A tyrosine on one of the target's helices marks this site, standing beside an arginine at the edge of a broad, mostly hydrophobic face of β-strands. The target is the lactose operon transcription activator from Staphylococcus, possibly just one domain of it. Every structure and binding outcome here comes from prediction, and none has been measured.

Target sequence: MQLLWKKFQKKHIDANLVECGIEVGVPNVGYQYTVIKDAVLHIVTNGEGTFKCQDVEHHLKEGDIFLLKKGETVEYYPSFSNPWTYYWLGVGGKQIINYLNRCQIVDNYVISNEDTSDIKNNYSKCL

Starting minibinder, 64 residues: NKILIFLIIIISGDDEDRAERLESIFEKALQSGEDDAEKLLENSDLDEQERFILYFLYIIFRAQ

Structure prediction before any mutation:
Amino acid sequence: MQLLWKKFQKKHIDANLVECGIEVGVPNVGYQYTVIKDAVLHIVTNGEGTFKCQDVEHHLKEGDIFLLKKGETVEYYPSFSNPWTYYWLGVGGKQIINYLNRCQIVDNYVISNEDTSDIKNNYSKCL
Amino acid sequence: NKILIFLIIIISGDDEDRAERLESIFEKALQSGEDDAEKLLENSDLDEQERFILYFLYIIFRAQ
């Protein structure tokens, strides 16, 4: 069950937060498609689900993050018994891939809880 | 953290002065309770994307 959010006015040539929202997963309702947006970040806030990309299946839970990148074929769906809720952030612009590379997010379609626990301590390393 | 830096770069671009300003505001918000952090972000000189991203990051980091 989709609860959207917010659309943002584009202000920058290189990159923008374009839109964001919240989705509450419904059992037996999933997604399978080739990603058209430049990148979409998902942060699981409750429950569980499955994300599949590049023939690898990831089982995700609260605190986990998965990233959709333009051109990738993806599938993701909530757990039947404990469906996830996630926030999602759609970003767009010609520099999105370069910024992902600079932050070492190029090959990481799944980011574990451990990565989020170090946020404060590692902030300056990418700047 | 990779996500923090990615989101700051999205809203600041290659503007180092803007990135430093955003970081300073975020660090002040982290030292605050939730109501004070929200007020701080609303009273700061931020555009809509910047305010949303900093508040979103605050939600993530306060849980740690």

The binder meets the target mainly through two helices. On helix 1, Phe6 and Ile9 lie against that tyrosine, target Tyr99, and Asp14 in the following loop pairs with target Arg102. On helix 4, Phe52, Ile53 and Phe56 cover the strands, while Glu48 and Gln49 add polar contacts. Each mutant is made from the running best and compared with it.

Ile60His leaves predicted affinity about the same. The isoleucine, on helix 4, rests against target Ile119, whereas the more polar histidine finds no lasting partner. That hydrophobic contact seems dispensable in this pose, and the starting design remains the running best.

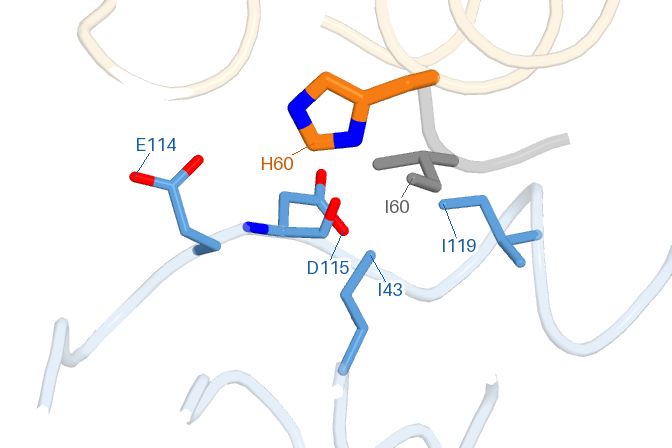
Ile60His near target Ile43 and Ile119, with the old side chain in gray, the new one in orange and target residues in blue. In every panel, a dashed line is a polar contact in that particular model; the discussion ignores those that don't recur across predictions.

Ala63Val is predicted to boost binding greatly. The alanine, near the end of helix 4, has no stable contact, and the valine only grazes target Glu62. The pose shifts, however, bringing binder Ile10 onto target Ile96 and binder Ile60 onto target Ile43, while binder Phe52 trades target Leu89 for Lys6. The gain may owe more to this reseating than to the valine's own contact. The edit is carried forward.

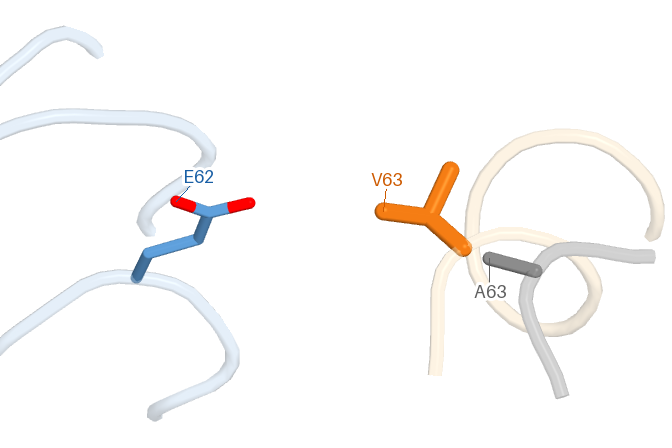
Ala63Val beside target Glu62.

With Gln64Gly, predicted affinity decreases sharply. The binder's C-terminal glutamine leans on target Thr116, a contact that glycine has no side chain to make. The pose moves, and binder Lys2 loses its hydrogen bond to the backbone of target Gln104, suggesting that the terminus helps position the whole binder. Gln64 stays.

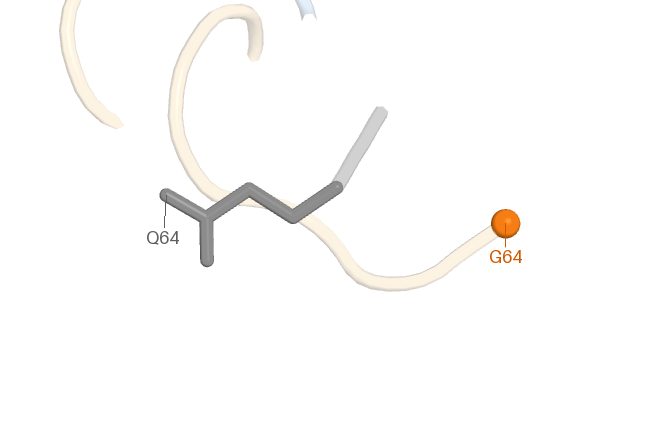
Gln64Gly, with the old binder laid onto the new pose and no target residue near enough to draw.

Asn1Asp is predicted to impair binding severely and is dropped. The N-terminal asparagine has no regular partner on the target, yet with a negatively charged side chain of similar size the binder can no longer be placed reliably. The contacts do not explain why.

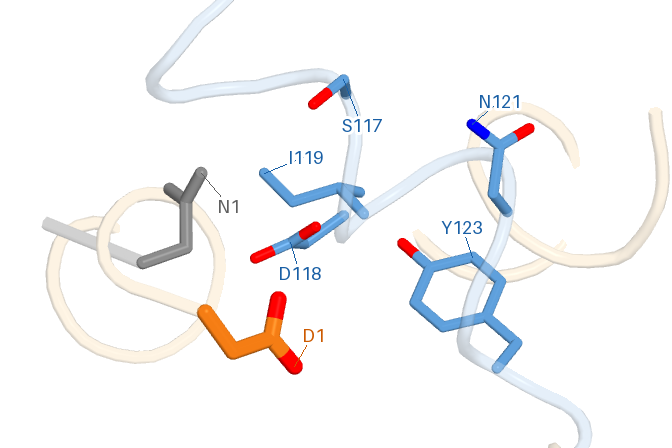
Asn1Asp with target Ser117, Asp118 and Ile119.

Asp14Trp is predicted to weaken binding greatly. The loop aspartate touches target Tyr99 and forms a salt bridge with target Arg102, while the tryptophan mutant yields no trustworthy pose. Losing the charge pair is a plausible cause, as is the bulk of the indole ring. Asp14 is retained.

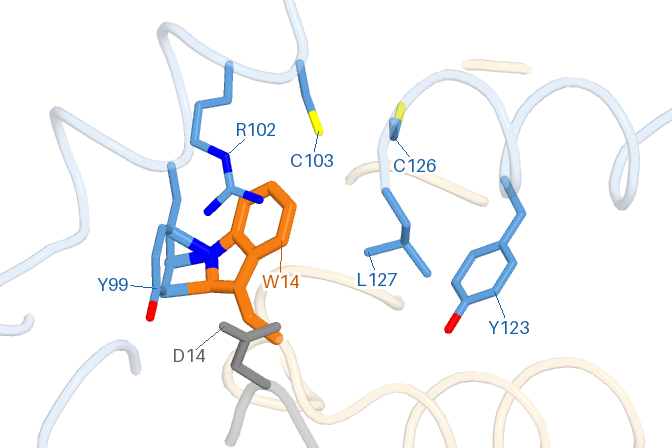
Asp14Trp with target Tyr99, Arg102 and Tyr123.

Predicted affinity decreases steeply with Leu7Tyr. The leucine reaches from helix 1 to target Leu89 on the hydrophobic strands, and with tyrosine the binder's placement becomes uncertain. A larger ring with a polar hydroxyl probably fits this spot poorly, so the leucine stays.

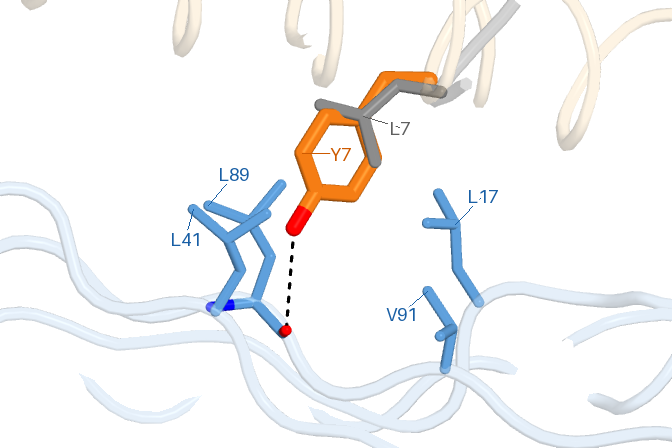
Leu7Tyr among target Leu17, Leu41, Leu89 and Val91.

Lys2Arg is predicted to strengthen binding. At the start of helix 1, both side chains hydrogen-bond to the backbone of target Gln104 and lie along target Gln104 and Ile105. Elsewhere, binder Leu7 gains contact with target Leu41. Arginine keeps the positive charge, and its flat guanidinium, with several hydrogen-bond donors, may suit this target loop better. The mutant becomes the running best.

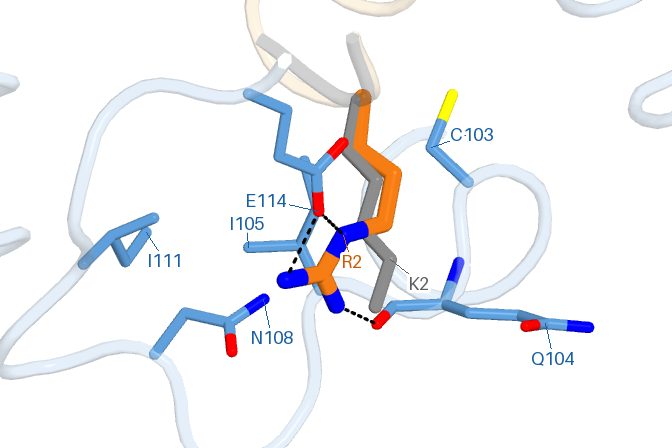
Lys2Arg with target Gln104, Ile105 and Asn108.

Arg62Glu makes no appreciable difference to predicted binding. Neither residue at this helix 4 position engages the target consistently, which is probably why a charge reversal is tolerated. The edit is not kept.

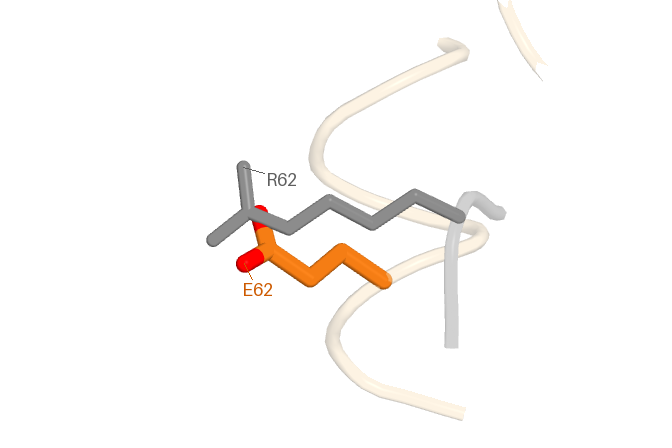
Arg62Glu, with no target residue close enough to show.

Ile10Val and Phe52Tyr, made together, are predicted to improve binding. On helix 1, the isoleucine touches target Ala15, Asn16, Leu17, Val91, Ile96 and Tyr99, of which the smaller valine keeps only Val91 and Ile96. On helix 4, the tyrosine meets target Lys6, Phe8 and Cys20, just as the phenylalanine does. The pose shifts, with binder Arg2 gaining a hydrogen bond to target Asn108 and binder Glu48 settling against target Lys6 and Phe8, though some hydrophobic contacts lapse. A better overall fit may be responsible, but neither edit can be credited alone. Both are carried forward.

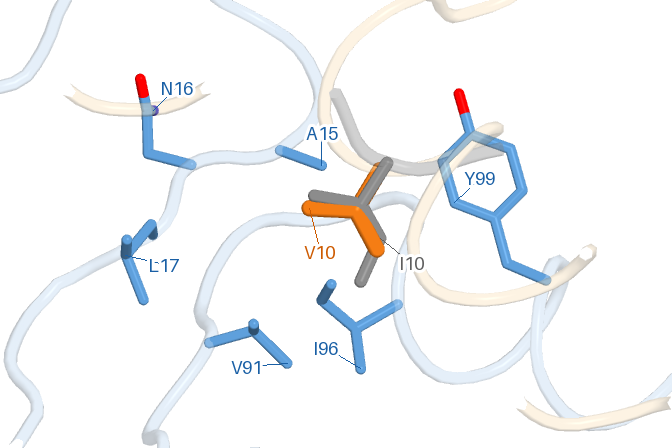
Ile10Val with target Asn16, Val91, Ile96 and Tyr99.

With Ile5Met, predicted affinity holds roughly steady. The helix 1 isoleucine contacts target Cys103, Tyr123 and Cys126, and methionine retains only Cys103. The position appears to allow some variation in hydrophobic shape, and the running best is unchanged.

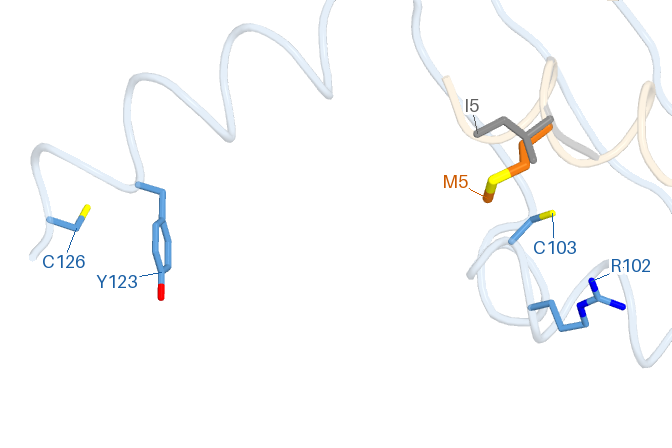
Ile5Met near target Cys103, Tyr123 and Cys126.

Glu23Pro is predicted to diminish binding greatly. The glutamate, on helix 2, hydrogen-bonds to target Tyr123, whereas proline merely brushes target Ile119, Lys120 and Tyr123. Binder Arg2 also loses its bond to target Asn108. Proline lacks a backbone NH, so it may distort the helix as well as removing a polar contact. The edit is discarded.

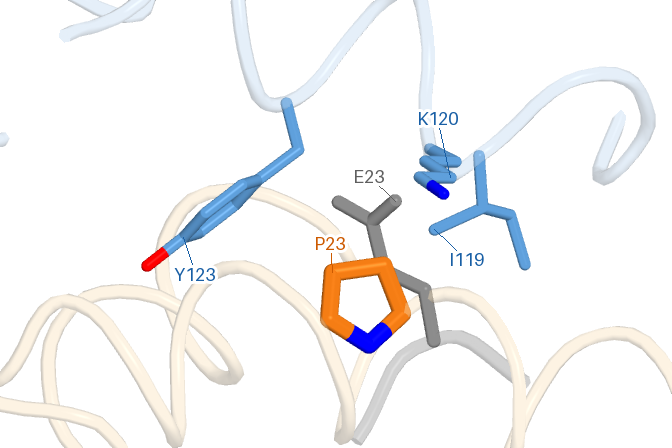
Glu23Pro with target Ile119, Lys120 and Tyr123.

Asn1Val is predicted to weaken binding. In the current pose the asparagine touches target Ile119. Valine instead makes a backbone hydrogen bond to target Glu114 and contacts target Asp115, Thr116 and Asn122. These new contacts bring no benefit and offer no clear reason for the decline. Asn1 stays, having fared better than both an acidic and a hydrophobic replacement.

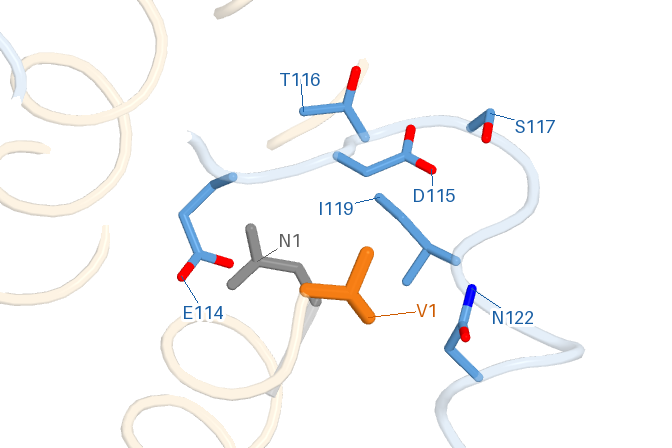
Asn1Val with target Glu114, Thr116, Ile119 and Asn122.

Predicted affinity decreases with Phe26His, which is set aside. Neither ring makes sustained contact with the target from helix 2, though binder Ile60 loses touch with target Ile65. The effect is presumably indirect, perhaps because the more polar histidine unsettles the binder's own packing.

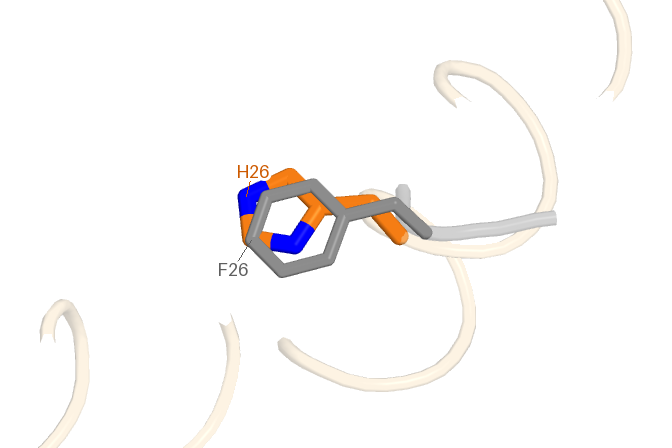
Phe26His, with no target residue within drawing range.

Gln49Leu is predicted to impair binding severely. The helix 4 glutamine hydrogen-bonds to target Asn16 and to the backbones of target Gln9 and Leu17, while also resting on target Phe8. Leucine fits against target Phe8, Lys11 and Leu17, but its side chain can form none of those bonds. Hydrophobic contact apparently cannot replace this polar network, and Gln49 is kept.

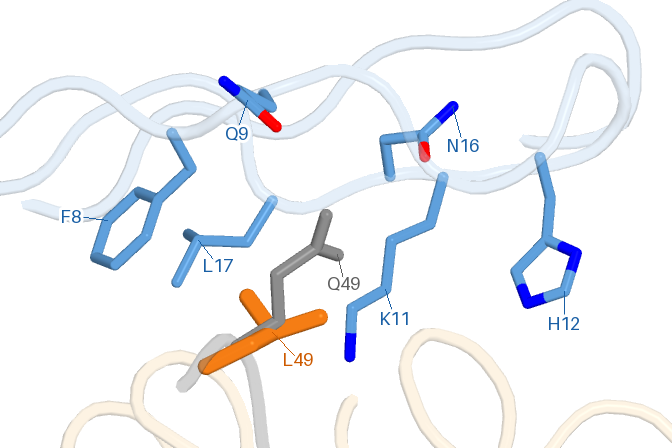
Gln49Leu with target Phe8, Gln9, Asn16 and Leu17.

Asp47Asn is predicted to leave binding much as it is. The aspartate, in the loop before helix 4, only skims target His12, and asparagine has no persistent contact, so the charge seems to matter little. The mutant also loses the salt bridge from binder Asp14 to target Arg102 and the bond from binder Gln49 to target Asn16, which suggests that neither is indispensable. The edit is not adopted.

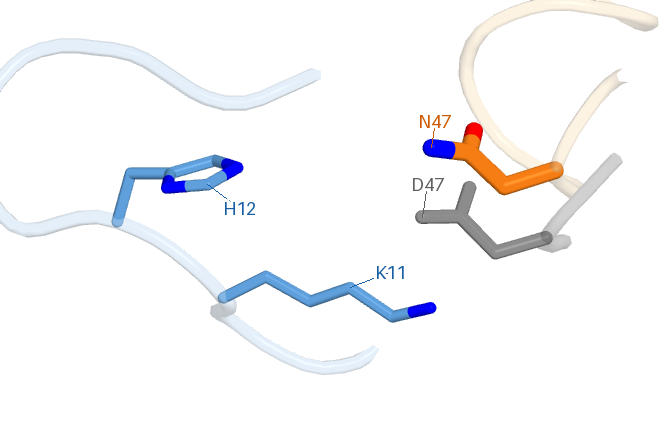
Asp47Asn near target Lys11 and His12.

With Phe6Asn, predicted affinity decreases by a wide margin. From helix 1, the phenylalanine fills a pocket lined by target Leu41, Val91, Tyr99, Leu100, Cys103 and Ile105, and asparagine reaches only Cys103. The pose shifts, and binder Arg2 loses its hydrogen bonds to the target. A small polar side chain probably leaves this hydrophobic pocket underfilled. Phe6 remains.

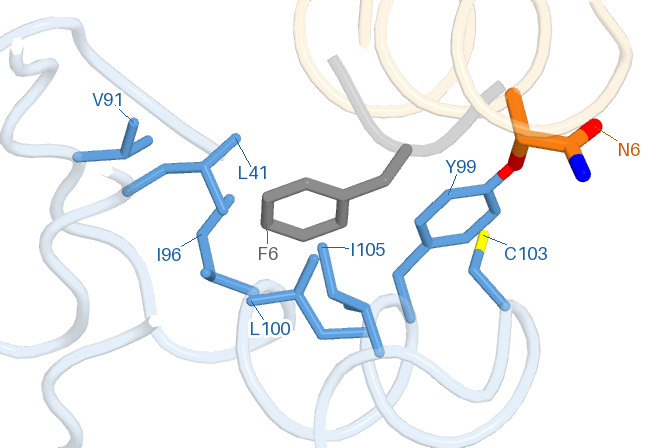
Phe6Asn among target Leu41, Val91, Tyr99, Leu100, Cys103 and Ile105.

Val63Tyr has little effect on predicted binding. The valine now sits against target Ile43, Thr45 and Gly63. Tyrosine contacts target Thr45, Glu62 and Gly63 and hydrogen-bonds to the Thr45 backbone, but binder Gln64 loses its bond to the backbone of target Gly63. Gain and loss may cancel, and the valine stays.

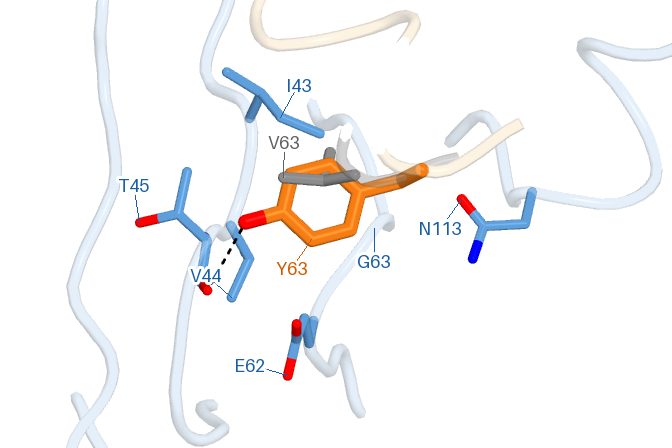
Val63Tyr with target Ile43, Thr45, Glu62 and Gly63.

The best design overall carries Lys2Arg, Ile10Val, Phe52Tyr and Ala63Val. It is predicted to bind far more strongly than the starting design, and its interface is modelled with confidence.

Final sequence: NRILIFLIIVISGDDEDRAERLESIFEKALQSGEDDAEKLLENSDLDEQERYILYFLYIIFRVQ

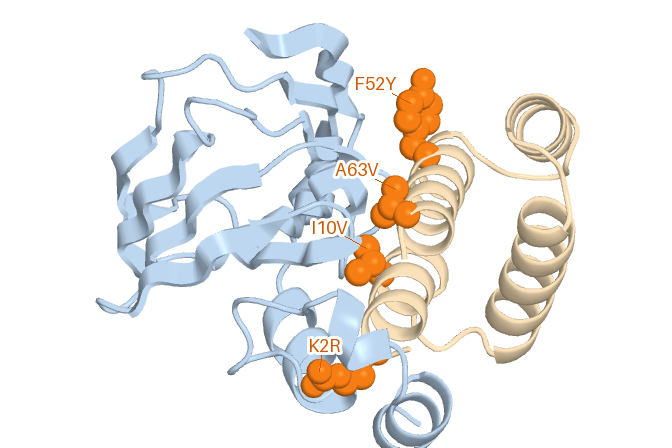
The whole final complex, with the target in pale blue, the binder in pale orange and side chains that differ from the start as orange spheres.

The predictions favor a binder that covers the target's hydrophobic face with two helices and secures the edges with hydrogen bonds. On helix 1, that means a large hydrophobic side chain such as Phe6 in the pocket beside target Tyr99, leucine over tyrosine at position 7, and arginine at position 2 facing the backbone of target Gln104. On helix 4, it means Gln49 bonding to the target's backbone and something larger than alanine at position 63, where valine and tyrosine do about equally well, followed by Gln64. Binder Val10 and Tyr52 are supported only as a pair, and binder Phe56 lies across the strands but is untested.

The predictions also favor keeping binder Asn1, Asp14 by target Tyr99 and Arg102, Glu23 by target Tyr123, and Phe26 away from the interface. Binder positions 5, 47, 60 and 62 each tolerate the one replacement tried. The changes to avoid are polar groups at helix 1's hydrophobic positions 6 and 7, a bulky aromatic at 14, proline at 23, glycine at the C-terminus, and a nonpolar side chain in place of Gln49.